A histidine in a loop is the landmark of this site on the YCII-related domain-containing protein from Leptospira. The rest of the site is mostly loop and helix, with hydrophobic side chains scattered among polar ones.

Target sequence: MMKKYLFLSVGFEKPTQEIMQAWGKWFSSIKDRLADSGGHFAIGREVTRKGTIQLPLDLNSITGYIIVNAENMDQAEEIARNCPIITSLKIFEIMSAKG

Starting minibinder, 94 residues: NEEFRKLKKEAKSAIREMREIYEKLESGDLDPEEEEKLIYKFFGKFFDLLELFDQMNKVFDGSDEENEIFEEIEKDVEKAIRRSKFVNEILISR

All structures and binding changes here are computed by a model, with nothing measured at the bench.

At the start, binder helix 2 lays F46 and F47 against that histidine, target H40, and also reaches target F12, K14, M20 and I43. Binder helix 3 meets target G24, F27, L34 and S37. Mutations always refer to the binder, and each variant is built on the current lead.

## Variant 1

G44S/F53Q, both in helix 2, is predicted to bind better than the start and becomes the current lead. Serine supplies a hydroxyl that hydrogen-bonds to target K14, which glycine only grazes. Q53 keeps target I43 but gives up A42, and binder K85 gains a salt bridge to target D36. The added polar contacts may help, though the mutations cannot be credited separately.

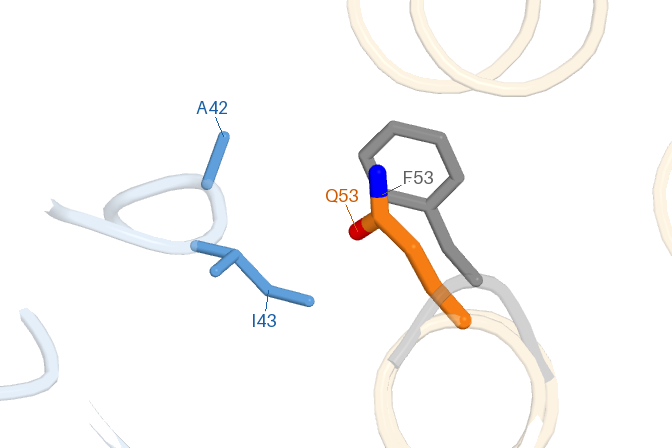
F53Q beside target A42 and I43, with the old side chain gray, the new one orange and target residues blue. These views use one predicted model apiece and draw its polar contacts as dashes; a bond that most other predictions lack is treated as absent in the text.

## Variant 2

With E26K/F47Y, computed binding is about unchanged, so the current lead stays. Position 26, in helix 1, has no lasting target contact with either charge. Y47 keeps the phenylalanine's contacts with target F12, K14, P15 and H40 and adds E13. Binder K85 loses its bonds to target D36 and G38, possibly offsetting that addition.

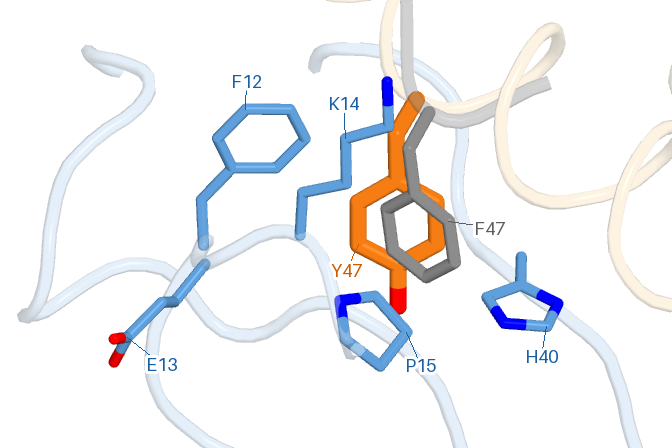
F47Y among target F12, E13, K14, P15 and H40.

## Variant 3

Predicted affinity is higher for F47Y/L91M, and both mutations carry forward. Y47 again adds target E13. In helix 3, the longer, flexible methionine keeps target G24 and extends to F27, while binder F43 picks up target H40. The previous variant hints that M91 contributes, but F47Y has a different partner there, so the comparison is imperfect.

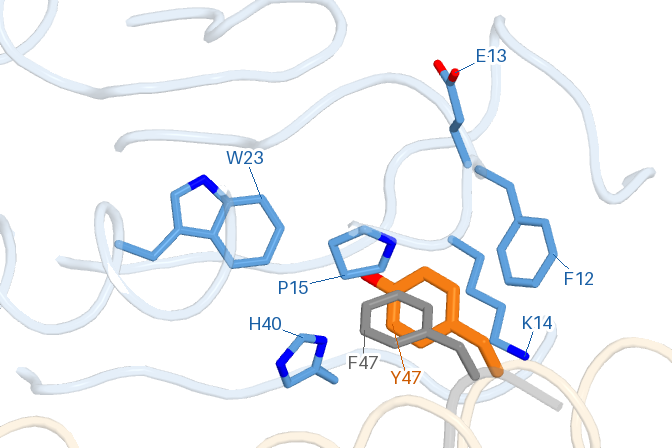
F47Y with target F12 through P15, W23 and H40.

## Variant 4

D54A/M91L is disfavored by the calculation and is dropped. In helix 2, aspartate rests against target L57, whereas the small alanine hardly reaches it or I43. Leucine at 91 gives up target F27 again. Both mutations shorten the binder's reach, and either could explain the decline.

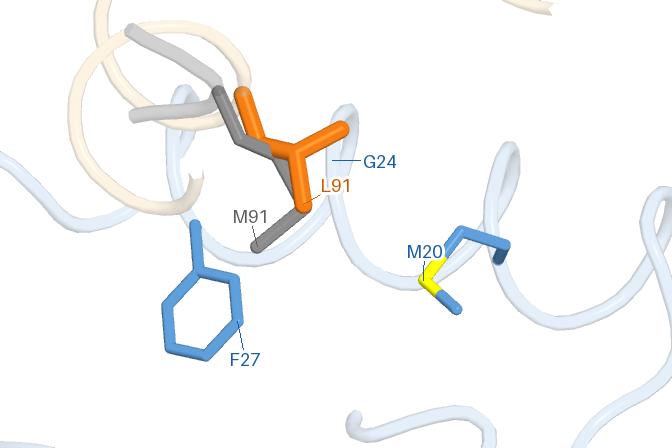
M91L near target M20, G24 and F27.

## Variant 5

For F43L/Y47V, computed binding goes down sharply, and the current lead stands. No reliable complex is predicted, so the new contacts are unknown. In the lead, F43 lies against target M20 and H40, and Y47 spans the target's F12 to P15 loop and H40. Smaller aliphatic side chains probably cannot cover the surface these rings do.

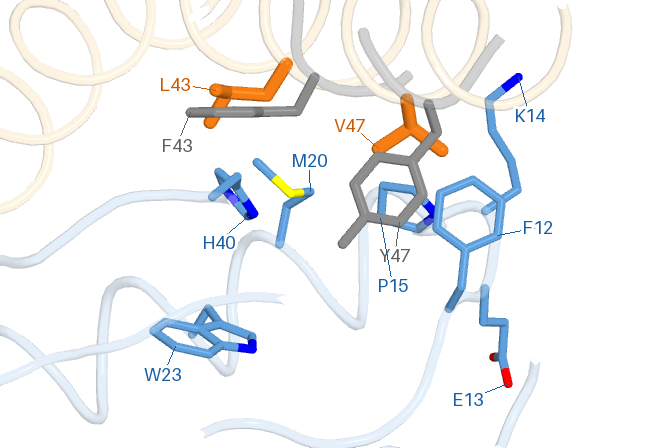
Y47V and F43L with target F12 through P15, M20 and H40.

## Variant 6

E36I/K85H is predicted to bind worse and is set aside. Isoleucine at 36, in helix 2, loses the glutamate's contact with target Q21. In helix 3, H85 touches target G39 but lacks the lysine's hydrogen bond to the G38 backbone, perhaps because a long, flexible amine reaches it more easily. Binder F43 also leaves target H40.

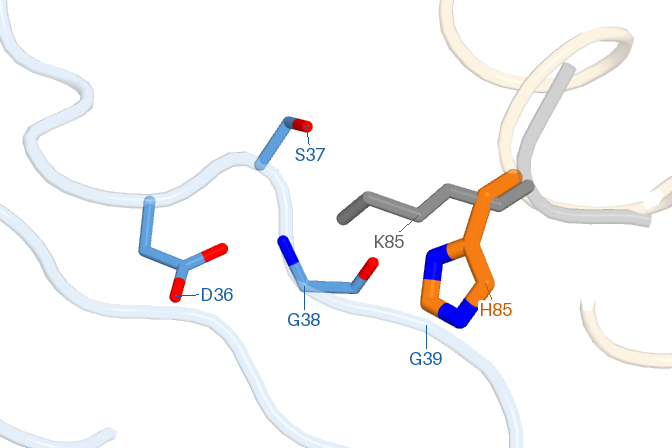
K85H beside target D36, S37, G38 and G39.

## Variant 7

Predicted affinity is far lower for K37Q/Y40V/Y47D, all in helix 2, and the variant is discarded. The model cannot place this binder with confidence. In the lead, K37 only brushes target Q17, but Y40 covers target T16, Q17 and M20, and Y47 covers the adjacent loop. Removing both rings, and putting a charge near target F12 and P15, plausibly undermines the interface.

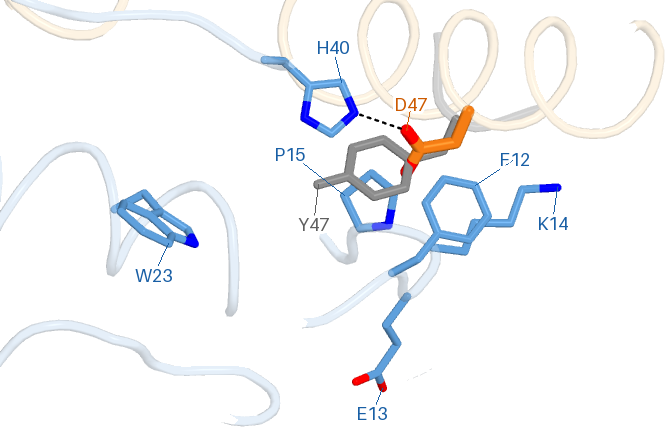
Y47D with target F12 through P15, W23 and H40.

## Variant 8

The calculation disfavors Y47W/K85Q/I92Y, leaving the current lead in place. W47 still lies along the target loop and hydrogen-bonds to the E13 backbone. Most of the visible losses are in helix 3: Q85 gives up the bond to target G38, Y92 keeps target F27 without L34 or S37, and binder E89 loses its bond to S37.

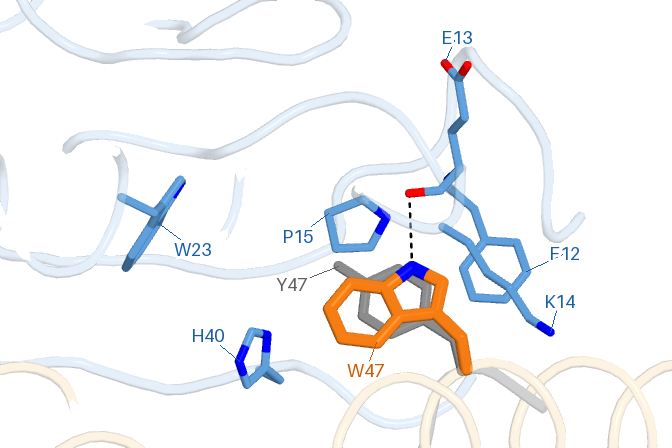
Y47W among target F12 through P15, W23 and H40.

## Variant 9

Computed binding goes down with E74R/I92L, both in helix 3, so neither is kept. E74 skims target R45, while R74, now of like charge, has no stable contact. L92 holds target F27 but loses L34 and S37, and binder E89 again loses its bond to S37. Since leucine and isoleucine are isomers, shape may matter at 92 beyond size alone.

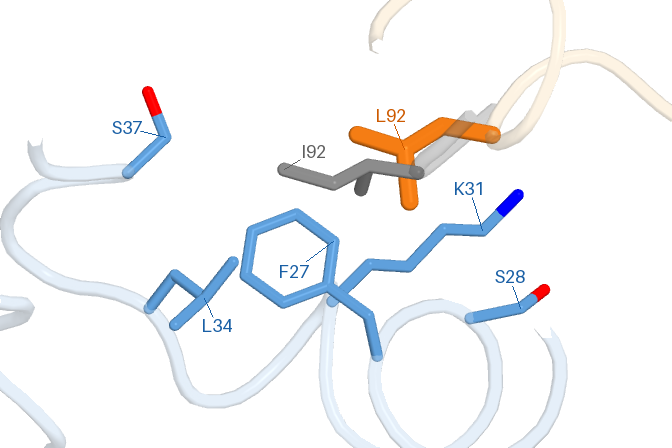
I92L beside target F27, S28, K31, L34 and S37.

## Variant 10

Y47W/D48Q is predicted to bind about as well as the current lead and is not adopted. W47 keeps target F12 through P15 but leaves H40, and Q48 loses the aspartate's salt bridge to target K14. The lost contacts do not explain the even result. It suggests that 47 tolerates another large ring and that the bridge is dispensable in this setting.

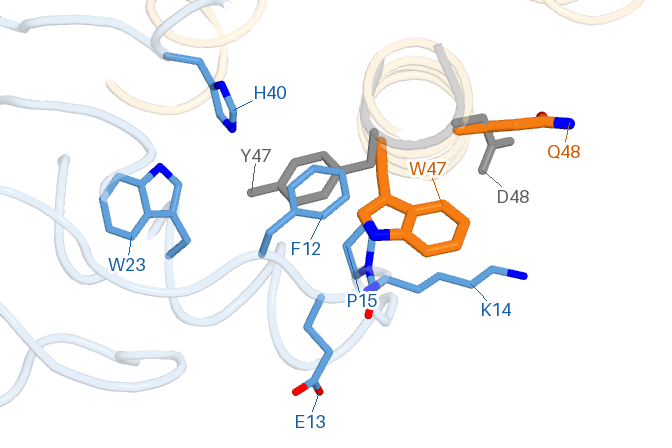
Y47W and D48Q with target F12 through P15, W23 and H40.

## Variant 11

Y40F/D54H/N88T is favored by the calculation and becomes the current lead. F40 retains target T16, Q17 and M20 without the hydroxyl. The H54 ring reaches target I43 as well as L57. In helix 3, T88 trades the asparagine's hydrogen bond to the target S37 backbone for contact with F27. Binder Y47 also gains a hydrogen bond to target H40. Better coverage of hydrophobic residues is a plausible shared cause.

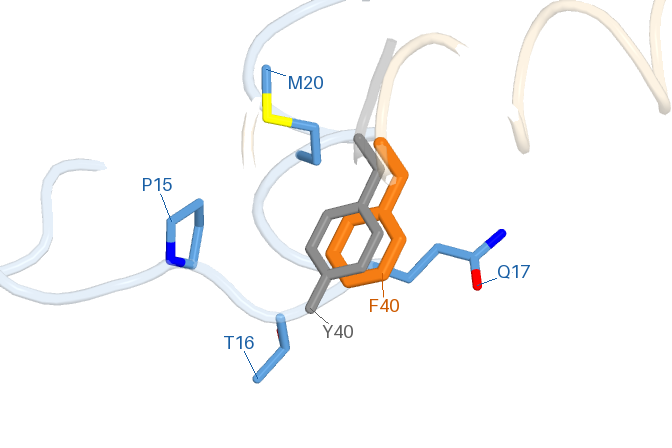
Y40F against target P15, T16, Q17 and M20.

## Variant 12

Predicted affinity is lower for Y47F/H54D, which restores two starting residues, so Y47 and H54 stay. F47 has the same neighbors but no hydroxyl to bond with target H40. D54 keeps target L57 and loses I43, as binder N57 also leaves I43. The loss could arise at either site.

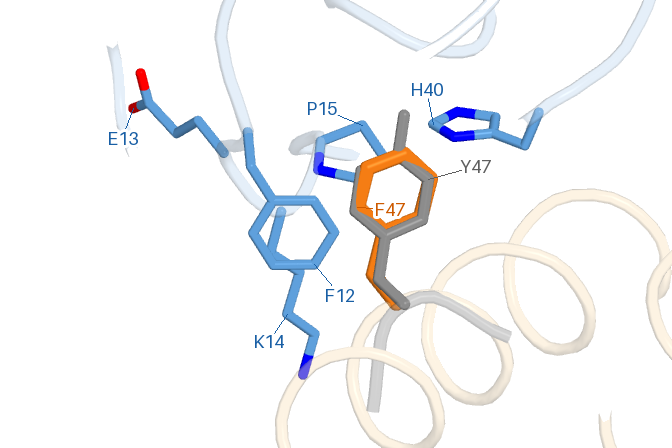
Y47F among target F12, E13, K14, P15 and H40.

## Variant 13

F40L/F46L/I92H is predicted to bind worse and goes no further. Both leucines keep the target partners of the rings they replace, and L40 even adds target P15. The more polar H92 retains target F27 but loses K31 and a backbone hydrogen bond to S28. Binder E89 also releases target S37. The listed losses are in helix 3, though smaller side chains in helix 2 may contribute.

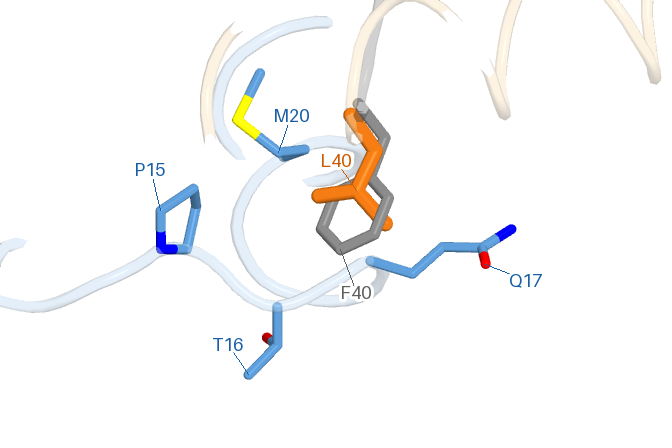
F40L against target P15, T16, Q17 and M20.

## Variant 14

The calculation strongly disfavors D48Y/H54S/I92W, and the current lead is retained. Y48 forfeits the salt bridge to target K14, and binder Y47 loses K14 too. The small S54 leaves target L57 and scarcely meets I43, while the bulky W92 keeps only target F27. Weakening separate patches at once may account for the size of the drop.

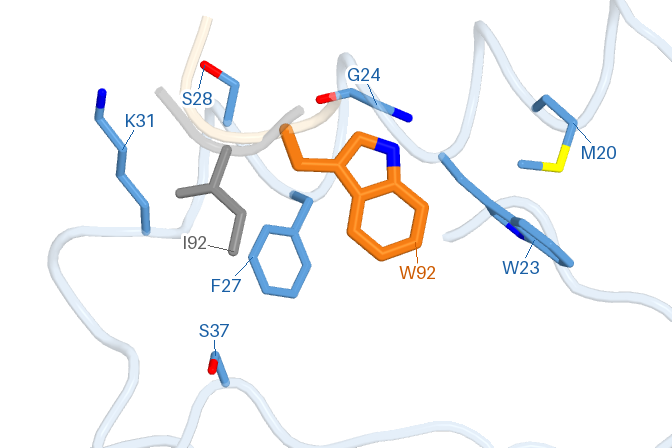
I92W near target G24, F27, S28, K31 and S37.

## Variant 15

With E78R/I81Q, both in helix 3, computed binding goes up, making this the current lead. Position 78 has no persistent target contact before or after. Isoleucine at 81 only grazes target H40 and A42, whereas the glutamine amide hydrogen-bonds to the H40 backbone. Binder L50 also regains H40. The new bond is a reasonable explanation, though an effect of the charge reversal cannot be excluded.

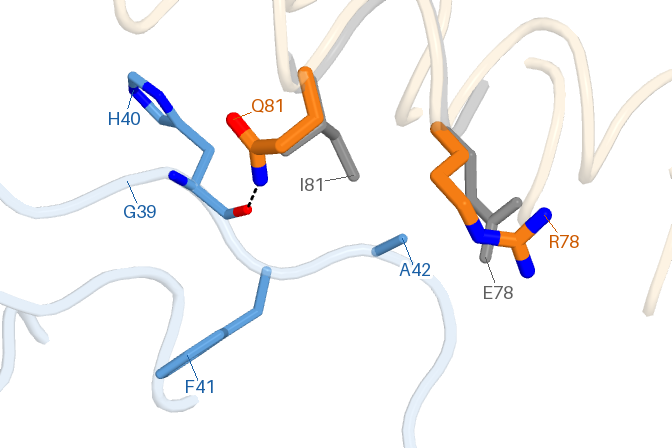
I81Q and E78R with target G39, H40, F41 and A42.

## Variant 16

E36D/K37E/N57L, all in helix 2, is predicted to bind better and is carried forward. The shorter D36 loses a hydrogen bond to target Q21, but E37 forms one to target Q17, which lysine only brushes. Binder L57 keeps target I43 and replaces the asparagine's hydrogen bond to target Q54 with packing. Binder R94 adds a backbone bond to target S28. Together, the gains appear to outweigh the losses.

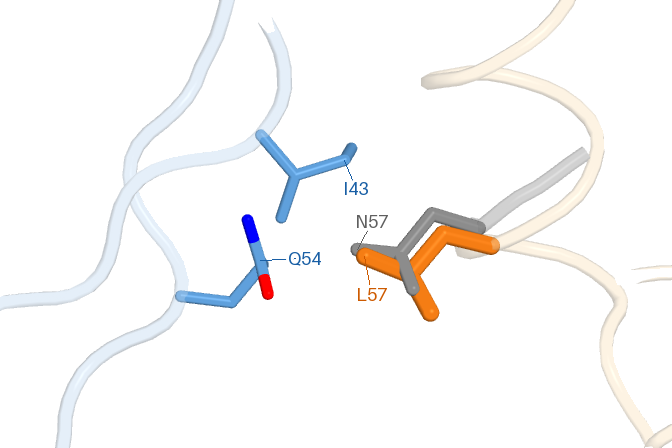
N57L beside target I43 and Q54.

## Variant 17

For F40L/M91N/I92M, predicted affinity is lower, and the current lead holds. L40 gains target P15 but loses M20. N91 swaps packing against target M20 for a hydrogen bond to its backbone, and M92 shifts from target L34 to S28. Binder E89 and R94 lose their bonds to target S37 and S28. The new polar contacts seem not to repay these losses.

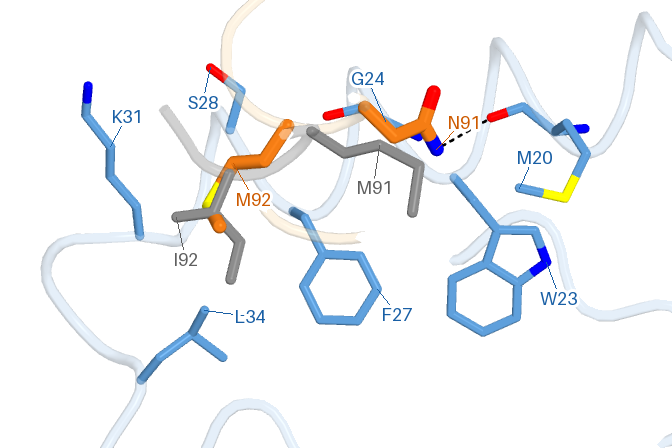
I92M and M91N with target M20, G24, F27, S28, K31 and L34.

## Variant 18

Computed binding goes down steeply for F46V/E89I, which is rejected. The short V46 hardly reaches target H40, where phenylalanine lies against it, and I89 cannot make the glutamate's hydrogen bond to target S37. Binder F43, K85 and I92 also lose contacts with target H40, S37 and L34, respectively. Disruption across both helices probably explains the large effect.

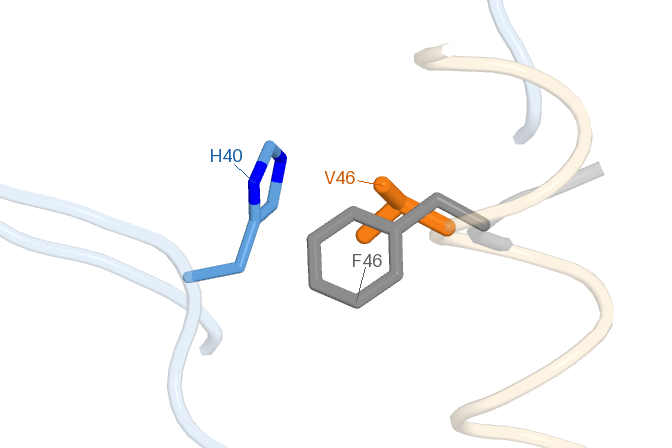
F46V beside target H40.

## The final design

The best design is variant 16, predicted to bind far better than the start, with a confidently modelled interface. It carries E36D/K37E/Y40F/G44S/F47Y/F53Q/D54H/N57L/E78R/I81Q/N88T/L91M.

Final sequence: NEEFRKLKKEAKSAIREMREIYEKLESGDLDPEEEDELIFKFFSKFYDLLELQHQMLKVFDGSDEENEIFEEIEKDVRKAQRRSKFVTEIMISR

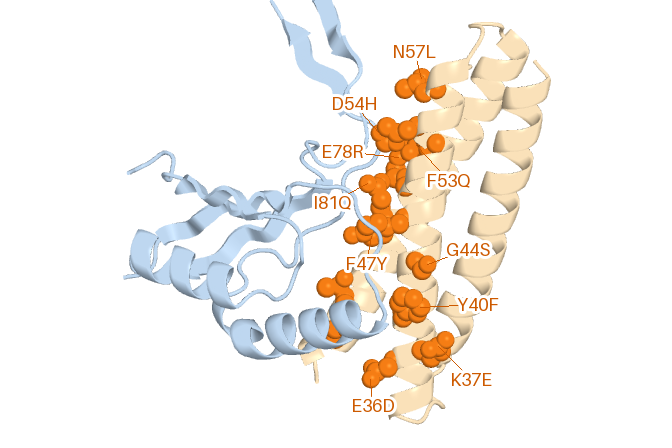
The final complex, with the target pale blue, the binder pale orange and side chains that differ from the start as orange spheres.

## What this target wants

The predictions favor an aromatic face on binder helix 2: F40 and F43 over target M20, F43 and F46 against target H40, and Y47 spanning the target's F12 to P15 loop while hydrogen-bonding to H40. Further along, they favor side chains large enough to cover target I43, such as binder H54 and L57. On helix 3, they favor methionine at 91 by target M20 and G24, threonine at 88 by F27, and isoleucine at 92 against F27, K31 and L34.

Around this packing, the favored designs place polar partners: binder E37 for target Q17, S44 for target K14, Q81 for the target H40 backbone, and K85 and E89 for the target's D36 to G38 loop. The salt bridge from binder D48 appears less essential.

Because mutations come in groups, each preference is an inference. The calculation disfavors variants that trade the rings at binder 40, 43, 46 or 47 for nonaromatic side chains, shrink 54, or replace K85 or E89. Every variant that replaces I92, whether with leucine, methionine or a ring, is also predicted to bind worse.